Binder design against a DUF1440 domain-containing protein

The target is a DUF1440 domain-containing protein from Jiangellaceae, possibly one domain of it: MATFFDHLARGALAGAAGTTALNATTYLDMVARGRPGSSTPEKTVERTADSLGTSIPGDSEARQARASALGALLGIVAGVGTGAALGAMRAAGRPRSPVTTVLAASALATVAGNAPMSALGVTDPRRWAPADWAADLVPHLVYGVVAQVTLDRLDPSKRRVRLLRRVRGGRSIRPRR

The starting design is a 67-residue minibinder: MSEEEKDEEKKKRKKKVEKAVLKFQIALAEKAIEAIESSDDGDDPETKKLVKILKGLIDILKAFANQ

Predicted structure:
């Protein structure tokens, strides 16, 4: 009987793998289109500090470096946190299929990444061109696929129980709860 | 110091910070690979394929970190 923490830890690791794939996809897009990285994470951090009635400490160079670091770290936390949420959902018996898991992971990652920026006025998805939508949605779909596959591999008891049932002709160990 | 030299130094500091965060992310991804390889399905062909894909993704991030 896996603890709730075991499910969270597996989810967090799956989120780490998913975030890796997301960022690799984004970097490949930057190479393919010859574009620099977005300043949206930096602006989000700066707007958050303004909302709290404070500022990032330091001179201009230190503030920009700190905002950049915080923005990138928040992206990693969002991806790992989304993965942990998937782990928690898996502990509750949801989602039930690989396709549903990918869709849930992609949707949660999209919301986690875009909702704070939109709420702070850093970006407005209603004004996005189709290329902007593709540049955002494709990496989040990649996140969902990689997170789901990783989570499945980290949770062998579910697969073993299923395989064991098939081998024994349906007389396998039955889930009791 | 000219304005152009200040702008170039600012870009170098930002790039340095980005490399550090990428290295942190790579370390997290390597922990995920360790967990997958240590799982009961570690020798499974599908699991080995996943590990190979994740290592390729890490190589992409490493290339970006070293530019």
């Amino acid at each position: 009987m896996a603890t709730f923490f075991d499910h969270l830890a597996r989810g967090a690791l799956a989120g780490a793998a998913g975030t890796t794939a997301l960022n690799a996809t984004t970097y490949l897009d930057m190479v393919a289109r010859g574009r620099p990285g977005s300043s949206t994470p930096e602006k989000t951090v700066e707007r958050t500090a303004d909302s709290l009635g404070t500022s990032i400490p330091g001179d201009s160079e230190a503030r920009q470096a700190r905002a950049s670091a915080l923005g990138a770290l928040l992206g990693i936390v969002a991806g790992v946190g989304t993965g942990a949420a998937l782990g928690a959902m898996r502990a509750a018996g949801r989602p039930r299929s690989p396709v549903t898991t990918v869709l849930a992971a992609s949707a949660l990652a999209t919301v986690a990444g875009n909702a704070p920026m939109s709420a702070l006025g850093v970006t407005d998805p209603r004004r996005w061109a189709p290329a902007d939508w593709a540049a955002d949605l494709v990496p989040h779909l990649v996140y969902g696929v990689v997170a789901q596959v990783t989570l499945d591999r980290l949770d062998p008891s579910k697969r073993r129980v299923r395989l064991l049932r098939r081998v024994r002709g349906g007389r396998s160990i039955r889930p009791r709860r | 110091m000219s304005e152009e030299e200040k702008d170039e130094e600012k870009k170098k500091r930002k790039k340095k910070v980005e490399k550090a965060v990428l290295k942190f992310q790579i370390a997290l991804a390597e922990k995920a690979i360790e967990a997958i390889e240590s799982s009961d399905d570690g020798d499974d062909p599908e699991t080995k394929k996943l590990v190979k894909i994740l290592k390729g993704l890490i190589d992409i991030l490493k290339a970006f970190a070293n530019q």

All structures and changes in binding described here are predictions, not measurements.

The first step combines Q25L, I58Y and F64K. In the binder's first helix, Q25 hydrogen-bonds to the target's N23 and T19 backbone. In its second, I58 grazes target T20, and F64 rests against target Y27 and V31. Predicted affinity falls sharply, so the starting design remains the parent sequence. The variant has no reliable pose. Leucine cannot make the glutamine's hydrogen bonds, a plausible cost, but any of the edits could contribute.

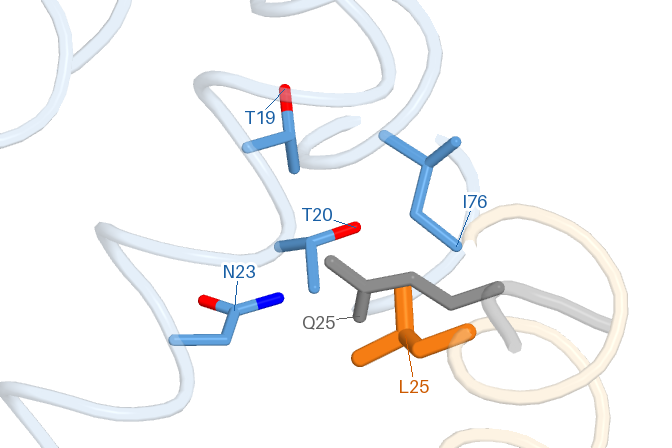
Q25L is overlaid on the parent's pose near target T19, T20, N23 and I76, with the old side chain gray, the new one orange and target residues blue. These views use one predicted model apiece and draw its polar contacts as dashes; only those that persist from model to model count as bonds in the text.

Next, L61G replaces a second-helix leucine that lies against target T20, N23, A24 and Y27. The calculation strongly disfavors it, and it is dropped. No dependable pose emerges. Glycine probably leaves a hole where the leucine sat, and may also loosen the helix.

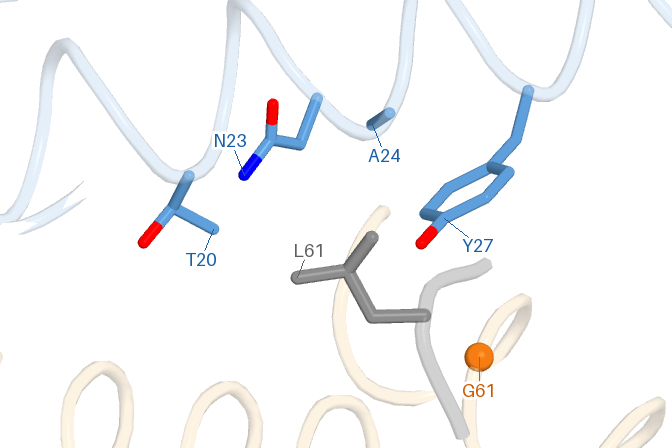
L61G is overlaid on the parent's pose beside target T20, N23, A24 and Y27.

A29E and E46D follow. Binder A29 sits against target T20, while binder E46 forms a salt bridge with target R153. Predicted binding is reduced, and neither edit is kept. With the pose uncertain, the cause is open: glutamate may crowd a space suited to alanine, or the shorter aspartate may reach the arginine poorly.

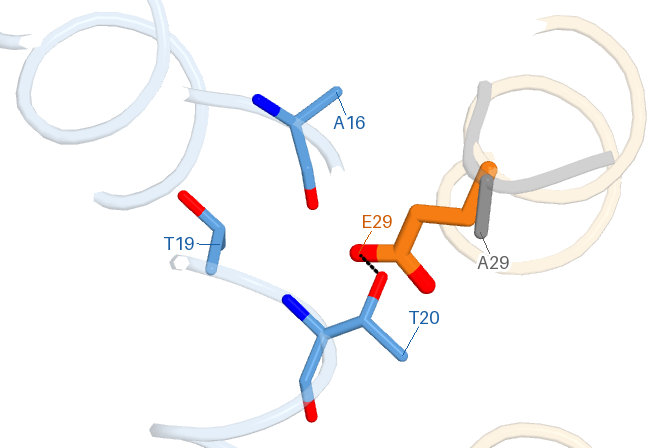
A29E is shown with target A16, T19 and T20.

D41E lengthens an acidic side chain in the loop between the binder's helices, where it only brushes target R153 and R159. Predicted affinity decreases steeply, and the parent sequence stands. The variant cannot be placed reliably, and such faint contacts do not explain the loss.

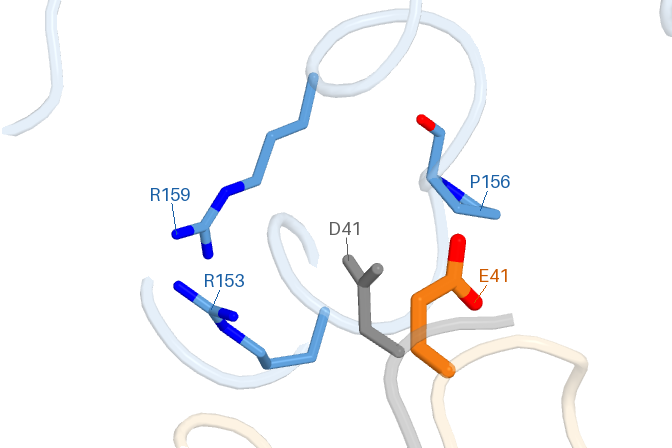
D41E is overlaid on the parent's pose near target R153, P156 and R159.

The next step pairs L28W with T47E. Binder L28 has marginal contact with target A16 and I76, as binder T47 does with target R153. The pair is heavily disfavored by the calculation and discarded. No trustworthy pose results. Tryptophan may be too bulky for the space, though its effect cannot be separated from the glutamate's.

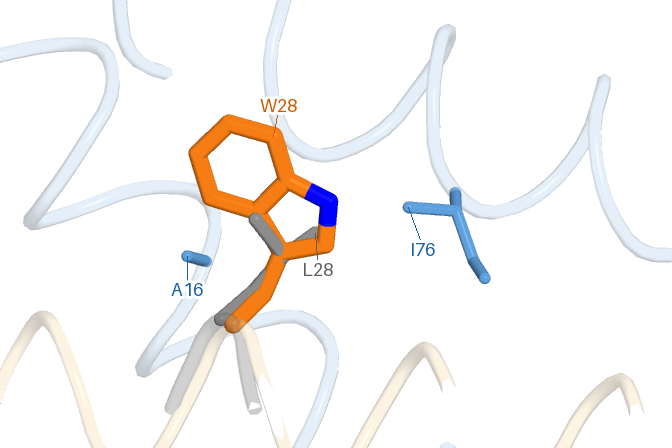
L28W is overlaid on the parent's pose near target A16 and I76.

K14H and A35L both alter the first helix. Binder K14 makes a salt bridge with target E42 and touches target S68, and binder A35 skims target L13 and L154. Predicted binding is greatly reduced, so both are set aside. The pose is uncertain. Histidine, shorter and mostly uncharged, would likely give up the salt bridge, and leucine may not fit where alanine does.

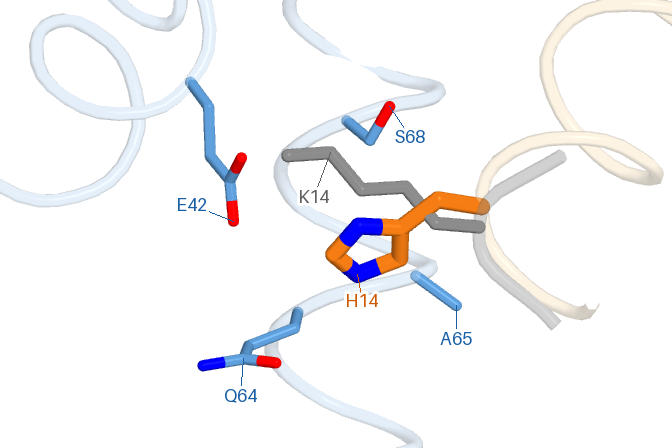
K14H is shown with target E42, Q64, A65 and S68.

S39A comes together with L57G. Binder S39, at the end of the first helix, lies just within reach of target R153, and binder L57 rests on target A21 and A24. Predicted affinity rises, and this variant becomes the parent sequence. A39 now meets target L154, while G57 only grazes target T20 and A24. Elsewhere, binder D44 gains a salt bridge to target R162 and binder L50 reaches target T150, although binder E46 loses its bridge to target R153. Alanine may suit the nonpolar leucine better than serine does, or the smaller residue 57 may let the helices settle differently. Neither edit can be credited alone.

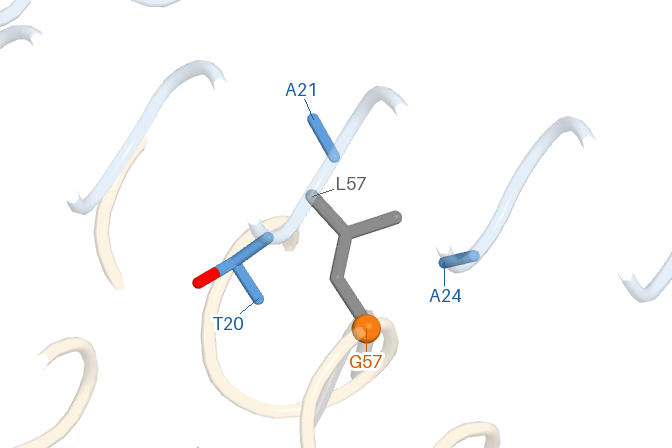
L57G is shown with target T20, A21 and A24.

F64K is then tried alone, replacing the binder's ring against target Y27 and V31. The calculation favors it, and it is carried forward. K64 keeps contact with Y27 but not V31. Binder E46 regains contact with target R153, and binder I36 loses target L154. These shifts do not clearly explain the gain, though lysine can lay its carbon chain against a tyrosine while leaving its charge in water. The result suggests that Q25L or I58Y caused the loss in the first step.

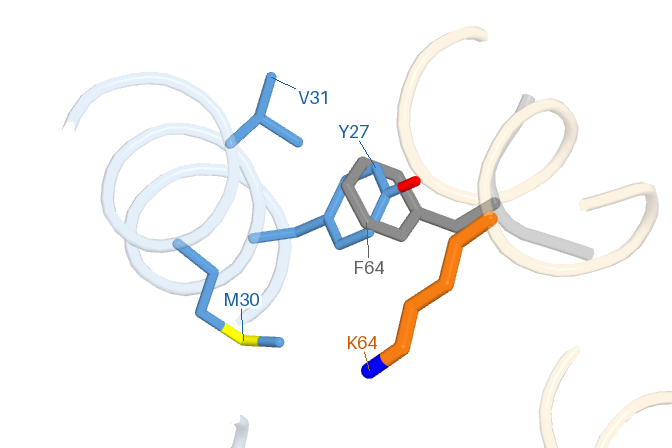
F64K is shown with target Y27, M30 and V31.

R13L, T47V and K64M each introduce a nonpolar side chain. Binder R13 forms a salt bridge with target E61, binder T47 is at the fringe of target R153, and binder K64 leans on target Y27. Predicted affinity drops a long way, and the parent sequence is retained. There is no credible pose to inspect. Removing the arginine's charge beside an acidic residue is one possible cause.

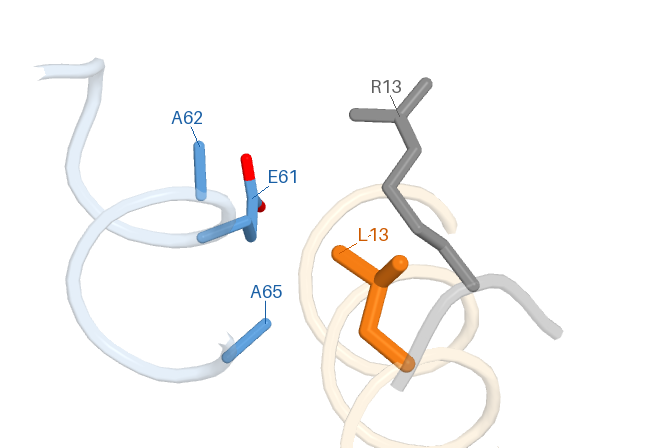
R13L is shown with target E61, A62 and A65.

The following step makes K10A, V17A and D40N. Binder K10 touches target E61, binder V17 touches target A69, and binder D40, in the loop, has no stable partner. Predicted binding is improved, and all three enter the parent sequence. A10 still meets E61, and the binder's A17 now lies against target A65. N40 rests on target R153 and hydrogen-bonds to its backbone and to target R162. Binder R13 moves its salt bridge from target E61 to D59, and binder E18 gains a hydrogen bond to target S68. Asparagine can donate hydrogen bonds as well as accept them, which may help secure the loop, while the alanines may let the helix sit closer. Their separate shares are unknown.

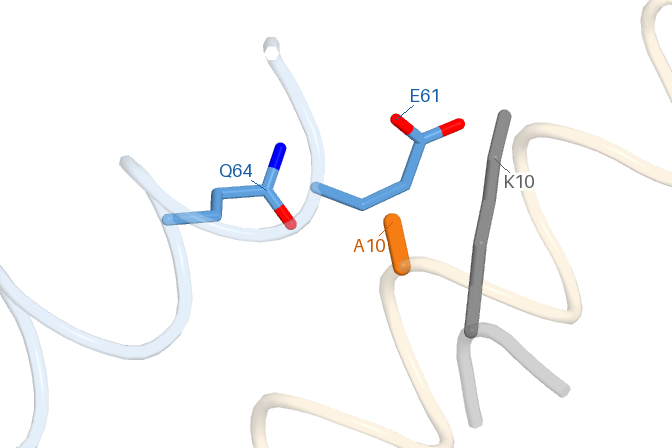
K10A is shown with target E61 and Q64.

E9K reverses the charge of a binder residue that touches target E61. Predicted binding is essentially unchanged, and the edit is not adopted. K9 and binder R13 both form salt bridges with E61, but binder D41 loses one with target R166. The gains and the loss may offset each other.

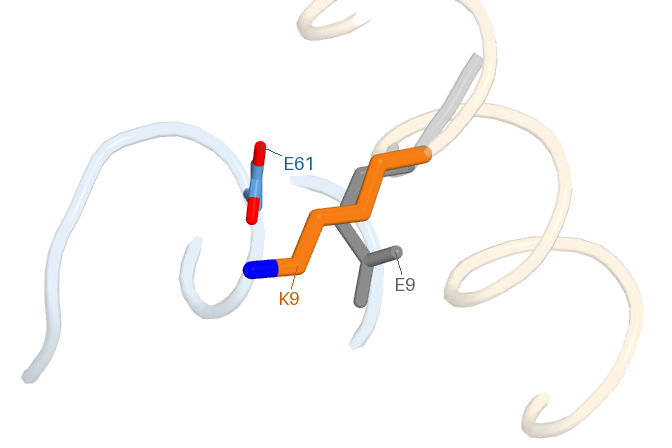
E9K is shown with target E61.

E9K is next combined with G42P and K55R. Binder E9 touches target E61, whereas G42 in the loop and K55 in the second helix have no lasting target contact. Predicted affinity decreases markedly, and the combination is dropped. Its pose is unreliable. Since E9K alone is neutral, suspicion falls on the other edits, especially proline, which could forbid a loop shape that glycine allows.

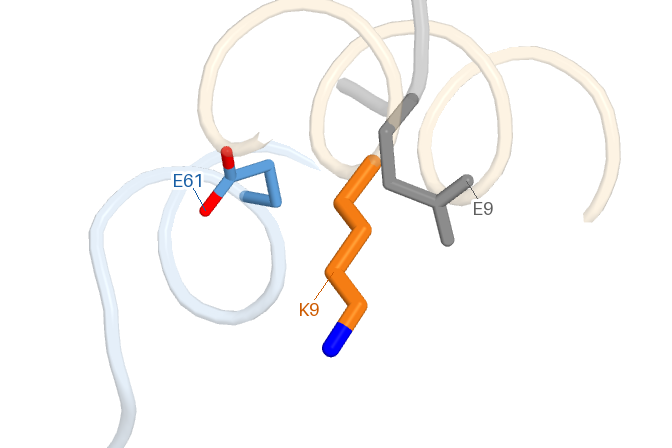
E9K is overlaid on the parent's pose beside target E61.

E37Y puts an aromatic ring at a first-helix position with no persistent target contact. Predicted affinity holds about level, and the parent sequence stays. The tyrosine finds no partner either, which likely explains the indifference, although binder I36 loses contact with target L154.

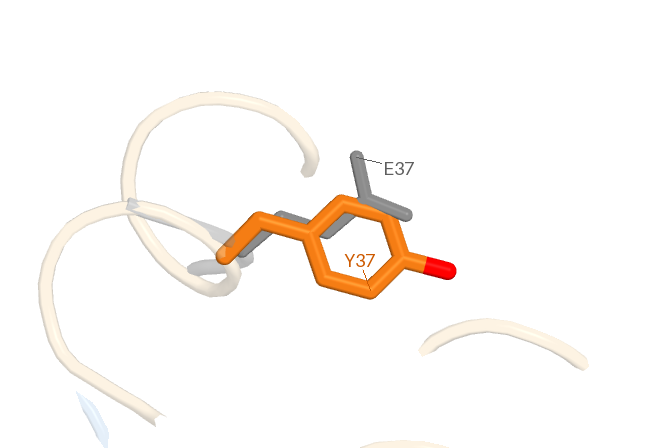
E37Y is shown with no target residue close enough to draw.

F24S and N40A shrink side chains in separate parts of the binder. F24 lies against target L73 and I76, and N40 hydrogen-bonds to the target's R153 backbone and R162. The calculation strongly disfavors the pair, which is not kept. No firm pose is found. Serine cannot cover the hydrophobic patch and alanine lacks the amide, so either edit could account for the loss.

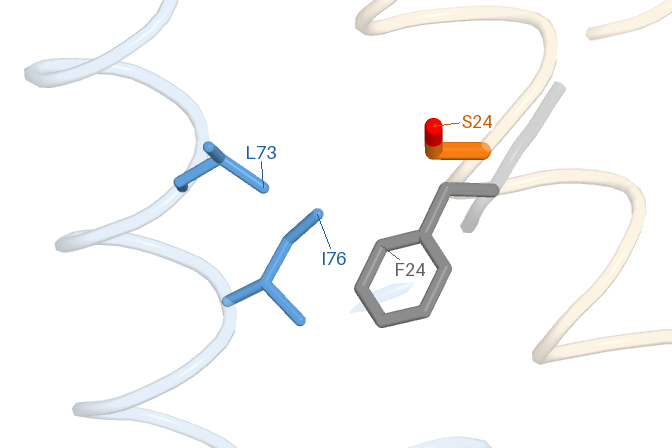
F24S is overlaid on the parent's pose beside target L73 and I76.

Another step joins E9K to K64M, changing the binder residues that touch target E61 and Y27, respectively. Predicted binding stays much the same, and so does the parent sequence. K9 only brushes E61, M64 keeps the contact with Y27, and binder R13 loses its bridge to target D59. A long, flexible side chain seems sufficient at position 64, charged or not. That makes R13L or T47V the likelier source of the earlier loss involving K64M.

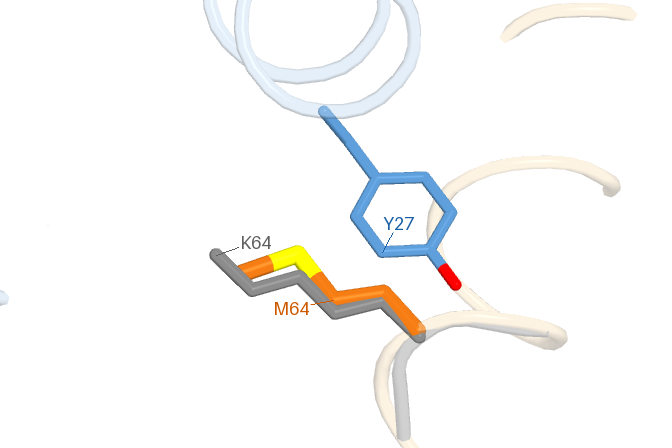
K64M is shown with target Y27.

K14E is tried with E37Y. Binder K14 pairs with target E42 and touches target S68, while binder E37 has no regular partner. Predicted affinity falls steeply, and both edits are left behind. The pose is uncertain, but E37Y alone is neutral, which points to K14E. It would replace a salt bridge with repulsion between acids, consistent with the loss in the step containing K14H.

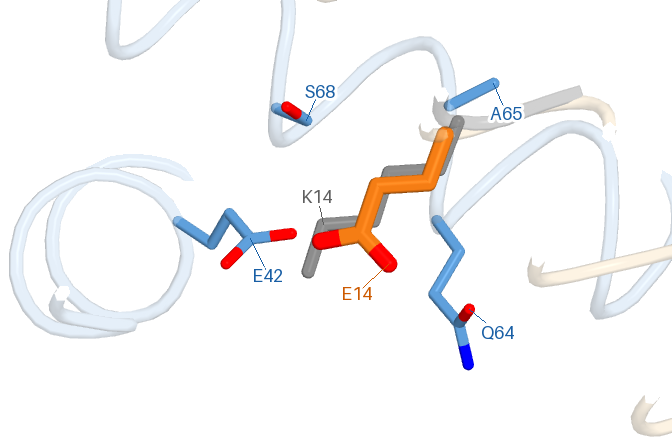
K14E is overlaid on the parent's pose near target E42, Q64, A65 and S68.

E9D and Q25R come next. Binder E9 touches target E61, and binder Q25 hydrogen-bonds to target T19 and N23 while lying against target I76. Predicted binding is reduced by a wide margin, and the parent sequence is retained. The variant has no dependable pose. Position 9 tolerates lysine, so arginine at the enclosed position 25 is the likelier problem, though aspartate could also weaken the helix.

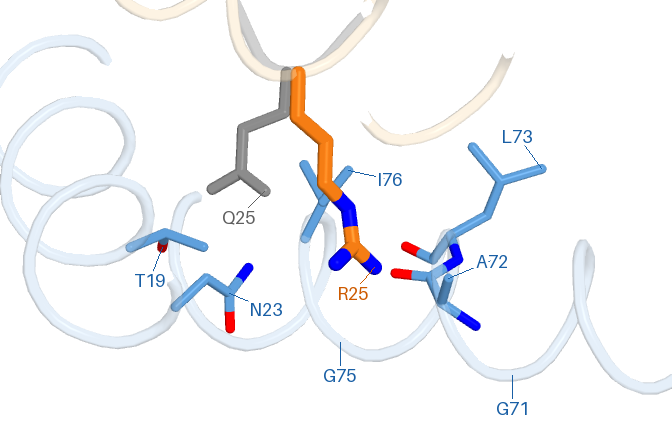
Q25R is overlaid on the parent's pose among target residues including T19, N23, A72 and I76.

K15Q removes a charge from a first-helix residue that has no consistent target contact. Predicted affinity is effectively unchanged, and the edit is not taken up. Glutamine makes no stable contact either, so the position probably contributes little to the interface.

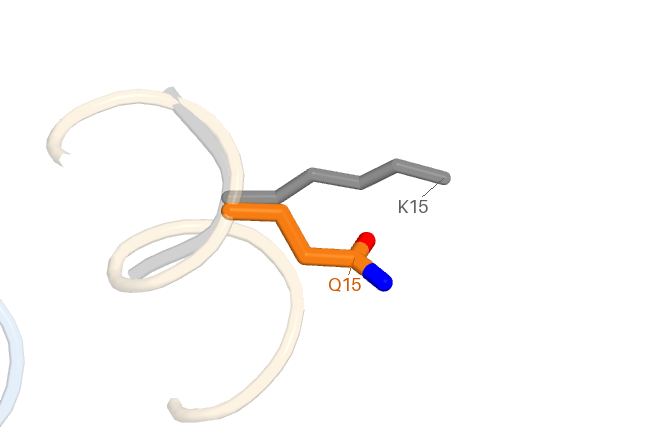
K15Q is shown with no target residue near enough to draw.

The best design carries K10A, V17A, S39A, D40N, L57G and F64K. Its predicted binding is greatly improved over the start, and its interface is modelled with confidence: MSEEEKDEEAKKRKKKAEKAVLKFQIALAEKAIEAIESANDGDDPETKKLVKILKGGIDILKAKANQ

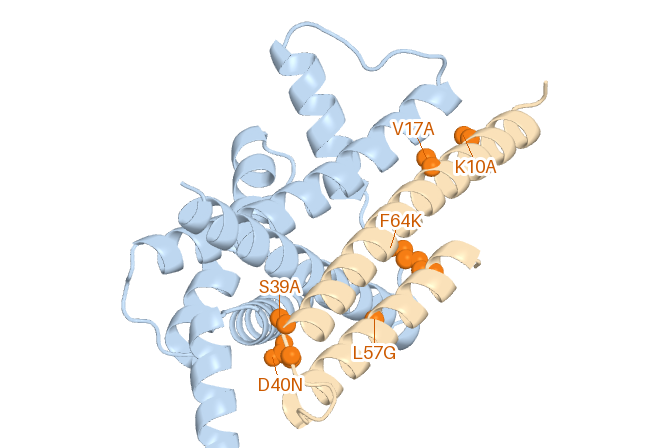
The final complex is shown with the target pale blue, the binder pale orange and the side chains that differ from the start as orange spheres.

The predictions favor a binder that covers this target's helical face with nonpolar side chains. Binder V21 and F24 meet the patch around target L73, binder I36 and L50 lie around target T150, and binder I60 and L61 flank target A24. The evidence is most direct for keeping a substantial side chain at 61. Within this surface, glutamine at binder position 25 supplies hydrogen bonds to target T19 and N23, and both variants that replace it fare badly, though each carries other edits. Lysine is favored over phenylalanine at binder position 64, against target Y27, and methionine appears tolerated. Small residues at binder positions 10, 17, 39 and 57 are favored in the combinations tried.

At the edges, the predictions favor complementary charges: binder K14 for target E42, binder R13 near target D59 and E61, and a loop offering N40, D41 and D44 to target R153, R162 and R166. Even glutamate at binder position 41 is disfavored. Other things to avoid, on the weaker evidence of combined edits, are removing the positive charge at 13 or 14, enlarging 28, 29 or 35, shrinking 24 or 40, and placing proline at 42. The substitutions E9K, K15Q and E37Y leave predicted binding about where it is.